# Editing a minibinder against a Helicobacter pylori AAA domain protein

The starting design is a helical minibinder of 86 residues, and its target is an AAA domain-containing protein from Helicobacter pylori.

Target sequence: MDNKPLAWIDVKESKEKRNADGSYYRESEITAIKECLDLFMKDEPDFTFGVITFFSEQKRLLEQALKGYANLEIGTVDSFQGKEFDVVFLSSVRTRHTEGFGFLKISSCLCVALSRQKRALIVAGDREKFDTPESKDKVSGLFEFLQSCKKEGKIL

Starting design: NLLEKLMKLERILEEHEPSEEEIIKALEKLKGKFAEIIDKYIEIAEKIKRPSANIILAAMDDLMDKSDDDEELEKQANIIIEVLEN

In silico complex, binder last:
Amino acid sequence: MDNKPLAWIDVKESKEKRNADGSYYRESEITAIKECLDLFMKDEPDFTFGVITFFSEQKRLLEQALKGYANLEIGTVDSFQGKEFDVVFLSSVRTRHTEGFGFLKISSCLCVALSRQKRALIVAGDREKFDTPESKDKVSGLFEFLQSCKKEGKIL
Amino acid sequence: NLLEKLMKLERILEEHEPSEEEIIKALEKLKGKFAEIIDKYIEIAEKIKRPSANIILAAMDDLMDKSDDDEELEKQANIIIEVLEN
């Protein structure tokens, strides 16, 4: 098998939401990641897994939804600095329904988030948000990853 | 580095669990250039019964969308860090 499995899970339609504190979240990405993670853990129970997001409310919801999973770490980019995992998921949260990218614009953080995997990197997000000239300009790491998924990987 | 400053800020917020007064103080220090955005978060902090440090992170997230200048954003992170380390 090739040494760079790349995938984008296209989570369409639902808008990201904001909690009372103003932090963004998107429950449909959590559902998508959980379904994919469950398949991986069935096939590869000895793998280590990481789930990264840039948004604190999304981190909290991921922790709730994925409580009790073995060999799994969930966090923001800070908690993943200097670590690596067999399979990494990134929950991007931001969609076509609102302007802006927020913390995703921090190119150094994005570089870290897209390089923690030993085997596979899977981004869950609204493909339409990240396949635009604006995303190429503002969040080039995610834009280029999406192009790599189209060319060399999978769109799910 | 903006990454290093955001890592430090997140760690401080987890360790200190700032009070409502500390949250508002941090936001007030940012108010200068970004008053319109920051006033929104001060109002949220004042209306919520037990505001959390996540308001500070949400404010920073909005500032990312209003500036392409990483140096300016790093200065904003530093302001919050200085307030919280007192």

The binder sits on the target mainly through helices 1 and 4. Helix 1 lays L2 and L6 against the target's I106 and pairs E14 with its K59. Helix 4 runs from the target's D21 loop to F103, with D61 and D65 pairing with the target's R94, and D62 with its R18.

Every structure and outcome here is computed, so each is a prediction rather than a measurement. Each mutant is built on the working design, the best so far, and compared with it.

## I55R/S67Y

The binder's I55, in helix 4, packs against the target's D21. Its loop residue S67 makes a backbone hydrogen bond to the target's K105.

With I55R/S67Y, the modelled complex seems more loosely bound, and the edits are dropped. No reliable pose emerges. The larger side chains may crowd the interface, but neither can be singled out.

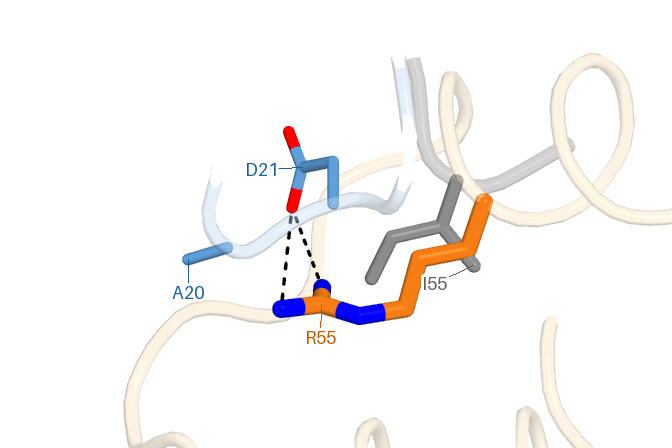
I55R beside the target's A20 and D21, with the old side chain gray, the new one orange and target residues blue. Here and below, any dashes link polar atoms that lie close in one sampled model; a bond that most other predictions lack is treated as absent in the text.

## M64N/D65L/S67D

In helix 4, M64 rests on the target's G102, F103 and I106, while D65 pairs with its R94 and hydrogen-bonds to its F101 and G102 backbone. M64 and S67 both make backbone hydrogen bonds to the target's K105.

This mutant is predicted to be looser than the working design and is set aside. Its placement is uncertain. Asparagine offers less greasy surface than methionine, and leucine cannot replace aspartate's polar bonds, so either could contribute.

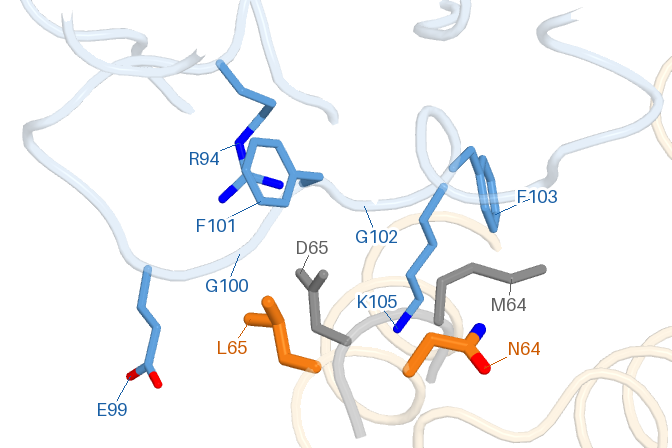
D65L and M64N near the target's R94, G102 and F103.

## L3K/Y41F

L3, in helix 1, packs on the target's S108 and C109. Y41, in helix 3, hydrogen-bonds to the target's R18.

This binder is predicted to bind more strongly and becomes the working design. K3 keeps the same partners, probably through the hydrocarbon part of lysine. F41 lacks the hydroxyl and only grazes the target's R18, D21 and G22. These contacts do not explain the gain.

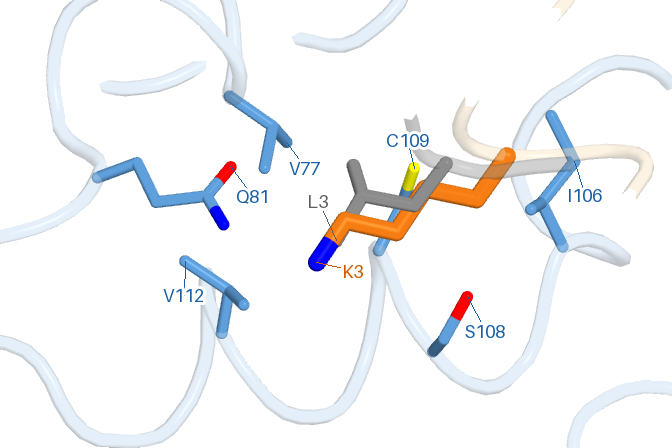
L3K near the target's I106, S108 and C109.

## L57K

L57, in helix 4, only brushes the target's F103.

The predicted outcome is a large gain in binding, and L57K is carried forward. K57 packs on F103 and hydrogen-bonds to the backbone of the target's F54. Lysine likely fits because its long chain can lie along the ring while its amine reaches a carbonyl.

Elsewhere, the binder's M7 gains the target's I106 and its N54 packs on the target's S56, while K3 loses its packing and E10 its hydrogen bond to the target's T76.

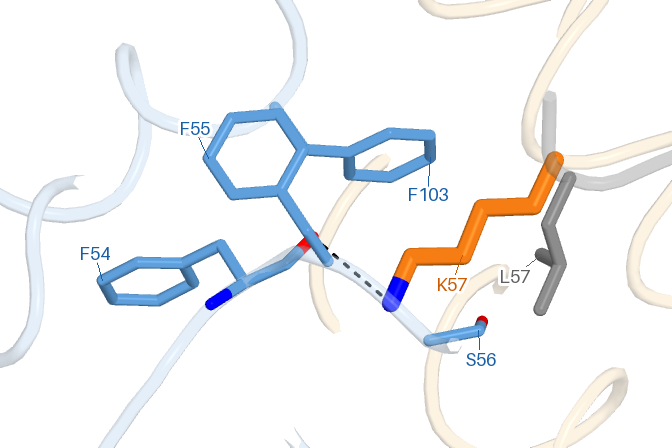
L57K with the target's F54, F55, S56 and F103.

## E14K/D65P/L73F

E14 forms a salt bridge with the target's K59, and D65 holds the target's R94 and nearby backbone. L73, in helix 5, hardly reaches the target's K105.

This mutant is discarded, with much weaker predicted binding and no dependable pose. Lysine would face a like charge at K59, while proline removes the acid at 65 and could distort helix 4. Their separate effects are unknown.

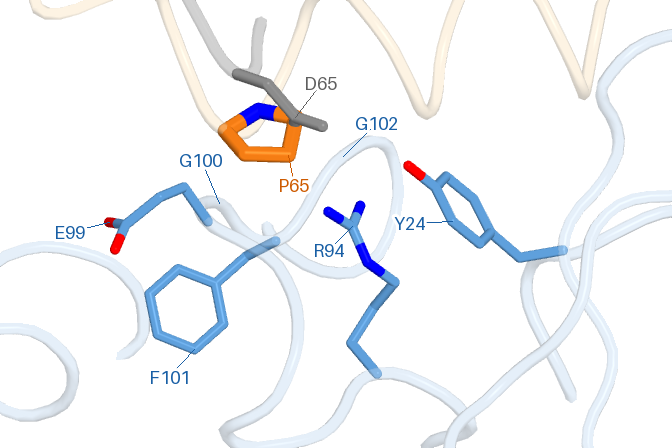
D65P, overlaid on the earlier design's pose, near the target's R94, F101 and G102.

## E14Y/I48K

E14 pairs with the target's K59, and the binder's loop residue I48 packs on the target's A20.

With E14Y/I48K, the modelled complex seems far more loosely bound, so neither edit is kept. K48 makes a salt bridge with the target's D21, but Y14 scarcely meets K59, and the binder's R11 loses a salt bridge with the target's D78. Weakened charge pairing along helix 1 plausibly outweighs the new bridge.

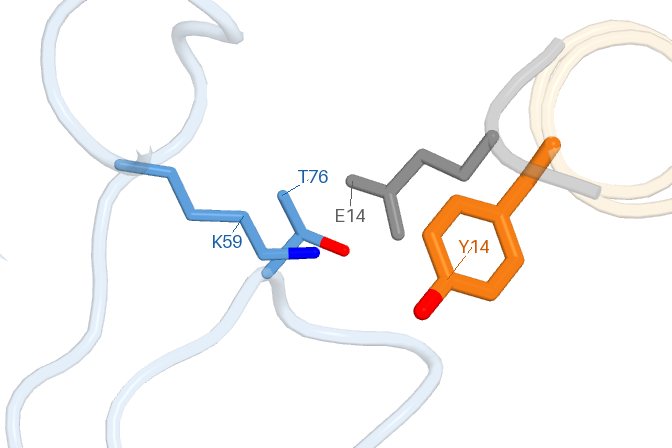
E14Y beside the target's K59 and T76.

## E10R/K57V

E10, in helix 1, packs on the target's T76. K57 links the target's F54 backbone and F103.

This binder is likely much looser than the working design in the prediction, and it is dropped. V57 still touches F103 but has no side-chain donor for F54. R10 takes over that hydrogen bond and also packs on F103, while R11 loses the target's D78. Supplying the bond from another helix apparently does not preserve the overall fit.

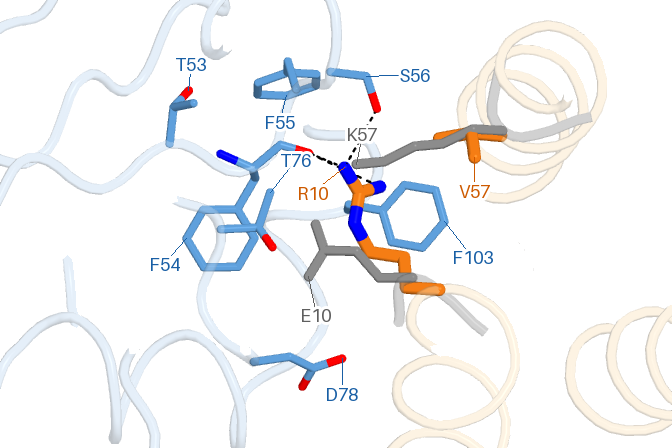
E10R and K57V around the target's F54, T76 and F103.

## E4L

E4, in helix 1, has no lasting contact with the target.

The mutant is predicted to bind about as strongly as the working design, which stays unchanged. L4 makes no steady contact either, which probably explains the tolerance, though the binder's M64 picks up the target's K105.

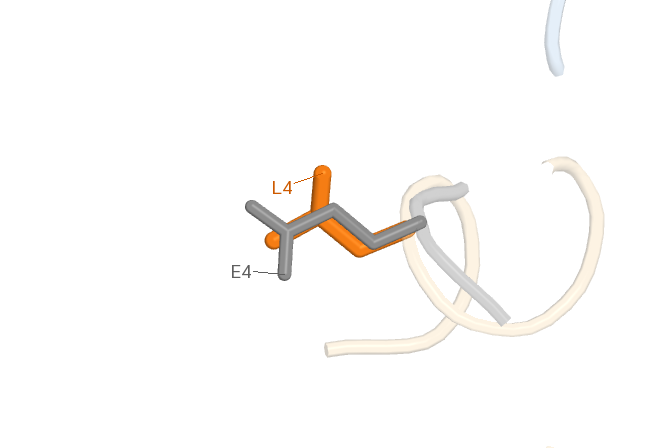
E4L, with no target residue close enough to draw.

## L9Y/I48M

L9, in helix 1, lightly touches the target's F103, and I48 rests on its A20.

The predicted outcome is a large loss of binding, and both edits are left behind. Y9 packs on F103, but the binder's L6 loses that ring and M7 loses the target's I106. M48 only skims the target's D21. The tyrosine may displace useful packing, though the change at 48 could also matter.

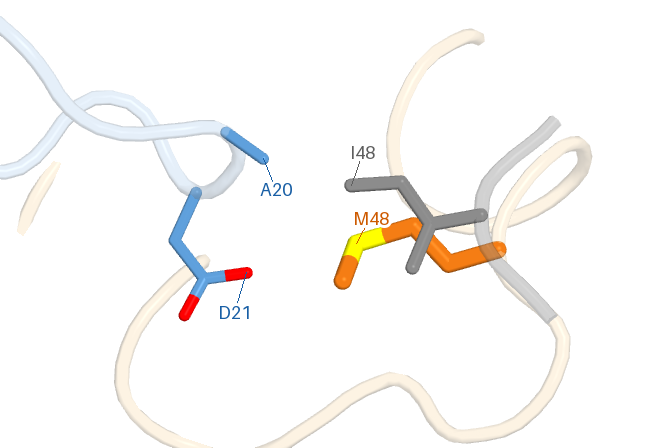
I48M beside the target's A20 and D21.

## I48K/D61N

I48 sits against the target's A20. D61 now packs on the target's F55 and G102 and hydrogen-bonds to its F103 backbone.

This mutant brings no real predicted gain or loss, so the working design stands. K48 again pairs with the target's D21, and N61 keeps the F103 bond, suggesting an amide can serve there. The result also makes E14Y the likelier cause of the loss with E14Y/I48K, without proving it.

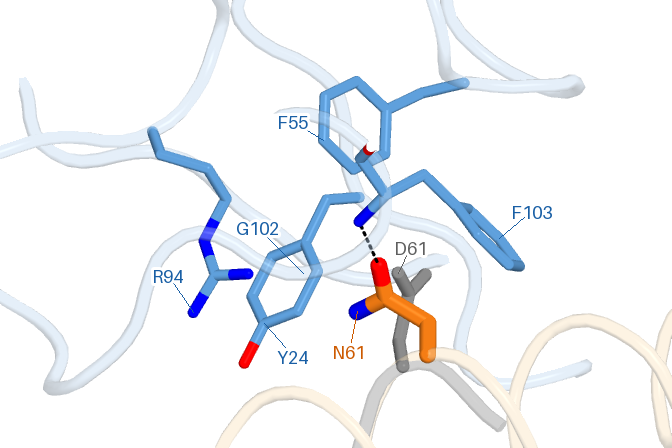
D61N near the target's F55, R94, G102 and F103.

## E10L/E14L/D62I

E10 lies on the target's T76, while E14 and D62 form salt bridges with its K59 and R18.

With these edits, the complex is predicted to be far more loosely bound, and they are discarded. The model finds no convincing pose. Hydrophobic replacements probably leave the target's positive charges without partners.

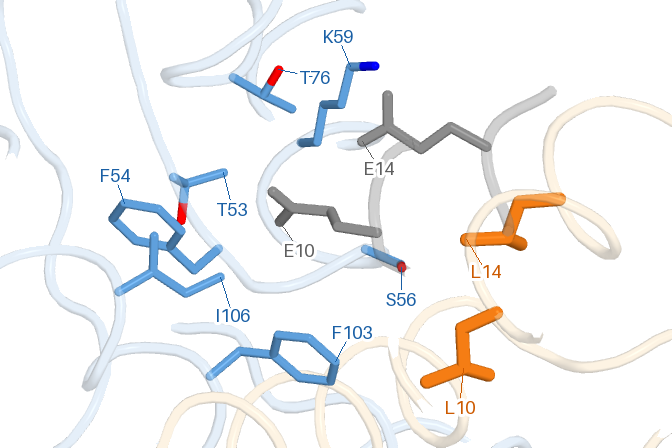
E14L and E10L, overlaid on the earlier design's pose, near the target's K59 and T76.

## I48R/A58S/M60F

I48 touches the target's A20. In helix 4, A58 packs on the target's G22 and M60 on its F103.

This mutant is predicted to be tighter and becomes the working design. R48 pairs with the target's D21, and F60 keeps the F103 contact. S58 hydrogen-bonds to the target's backbone at D21, G22 and S23, where a small hydroxyl seems well suited. K3 also gains a hydrogen bond to the target's S108. The credit cannot be divided among the edits.

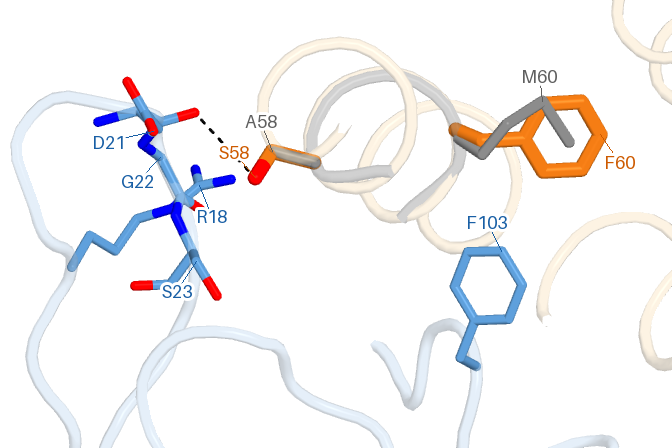
A58S and M60F near the target's D21, G22, S23 and F103.

## A53S

A53, in helix 4, makes no steady target contact.

This binder is predicted to bind more weakly and is not kept. S53 also stays clear of the target, while M7 loses the target's D78. Serine favors helices less than alanine does, so the effect may be indirect.

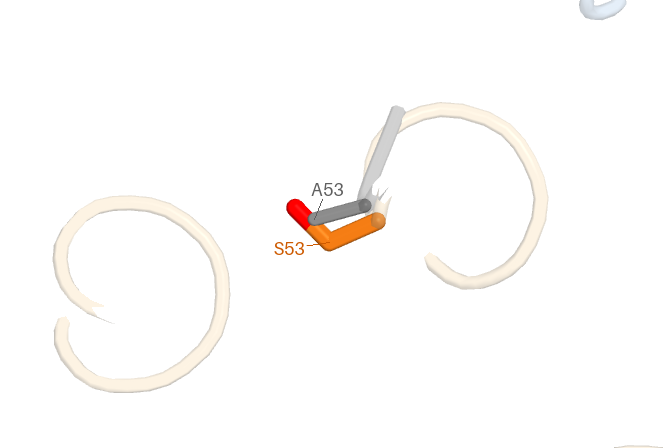
A53S, with no target residue near enough to show.

## E10M/F34S

E10 now packs on the target's T76 and I106. The binder's loop residue F34 has no persistent target contact.

The computed outcome is a large loss of binding, so both edits are dropped. No trustworthy pose is found. Losing the acid may matter, or removing the aromatic ring may unsettle the binder's fold.

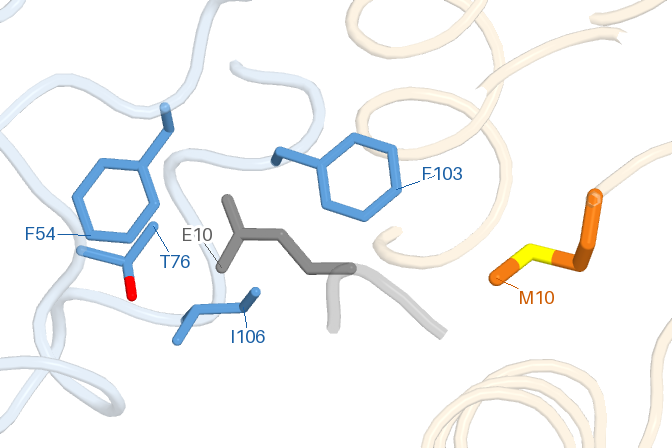
E10M, overlaid on the earlier design's pose, near the target's T76, F103 and I106.

## N1S/E74Q

Neither N1, at the binder's tip, nor E74, in helix 5, steadily touches the target.

This mutant is also discarded, with far weaker predicted binding and an uncertain pose. The contacts offer no explanation.

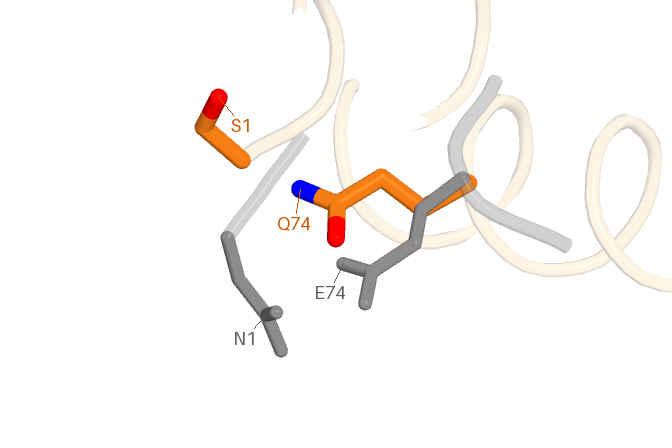
N1S and E74Q, overlaid on the earlier design's pose, with no target residue close enough to draw.

## What this target wants

The best design carries L3K/Y41F/I48R/L57K/A58S/M60F. It is predicted to bind far better than the start, with a confidently modelled interface.

Final design: NLKEKLMKLERILEEHEPSEEEIIKALEKLKGKFAEIIDKFIEIAEKRKRPSANIIKSAFDDLMDKSDDDEELEKQANIIIEVLEN

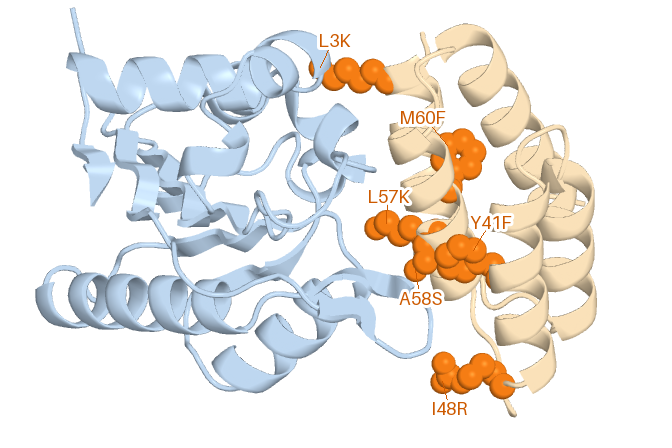
The final complex, with the target pale blue, the binder pale orange and changed side chains as orange spheres.

The predictions favor hydrophobic packing around the target's F103 and I106, supplied by the binder's L6, M7, F60 and M64. The clearest single gain is lysine at binder position 57, which lies on F103 and reaches the target's F54 backbone. At the target's D21 loop, the best design uses a positive residue at 48 and a small hydroxyl at 58, though neither is tested alone.

The predictions also favor keeping complementary charges: the binder's E14, D62 and D65 opposite the target's K59, R18 and R94, and its R11 opposite the target's D78. Position 61 appears to accept an acid or an amide that bonds to the target's F103 backbone.

Every mutant replacing the binder's E10, E14, D62 or D65 fares worse in the predictions, always alongside other edits, so those swaps are best avoided. Positions away from the target need care too: E4L is tolerated, but A53S and N1S/E74Q both lower predicted binding.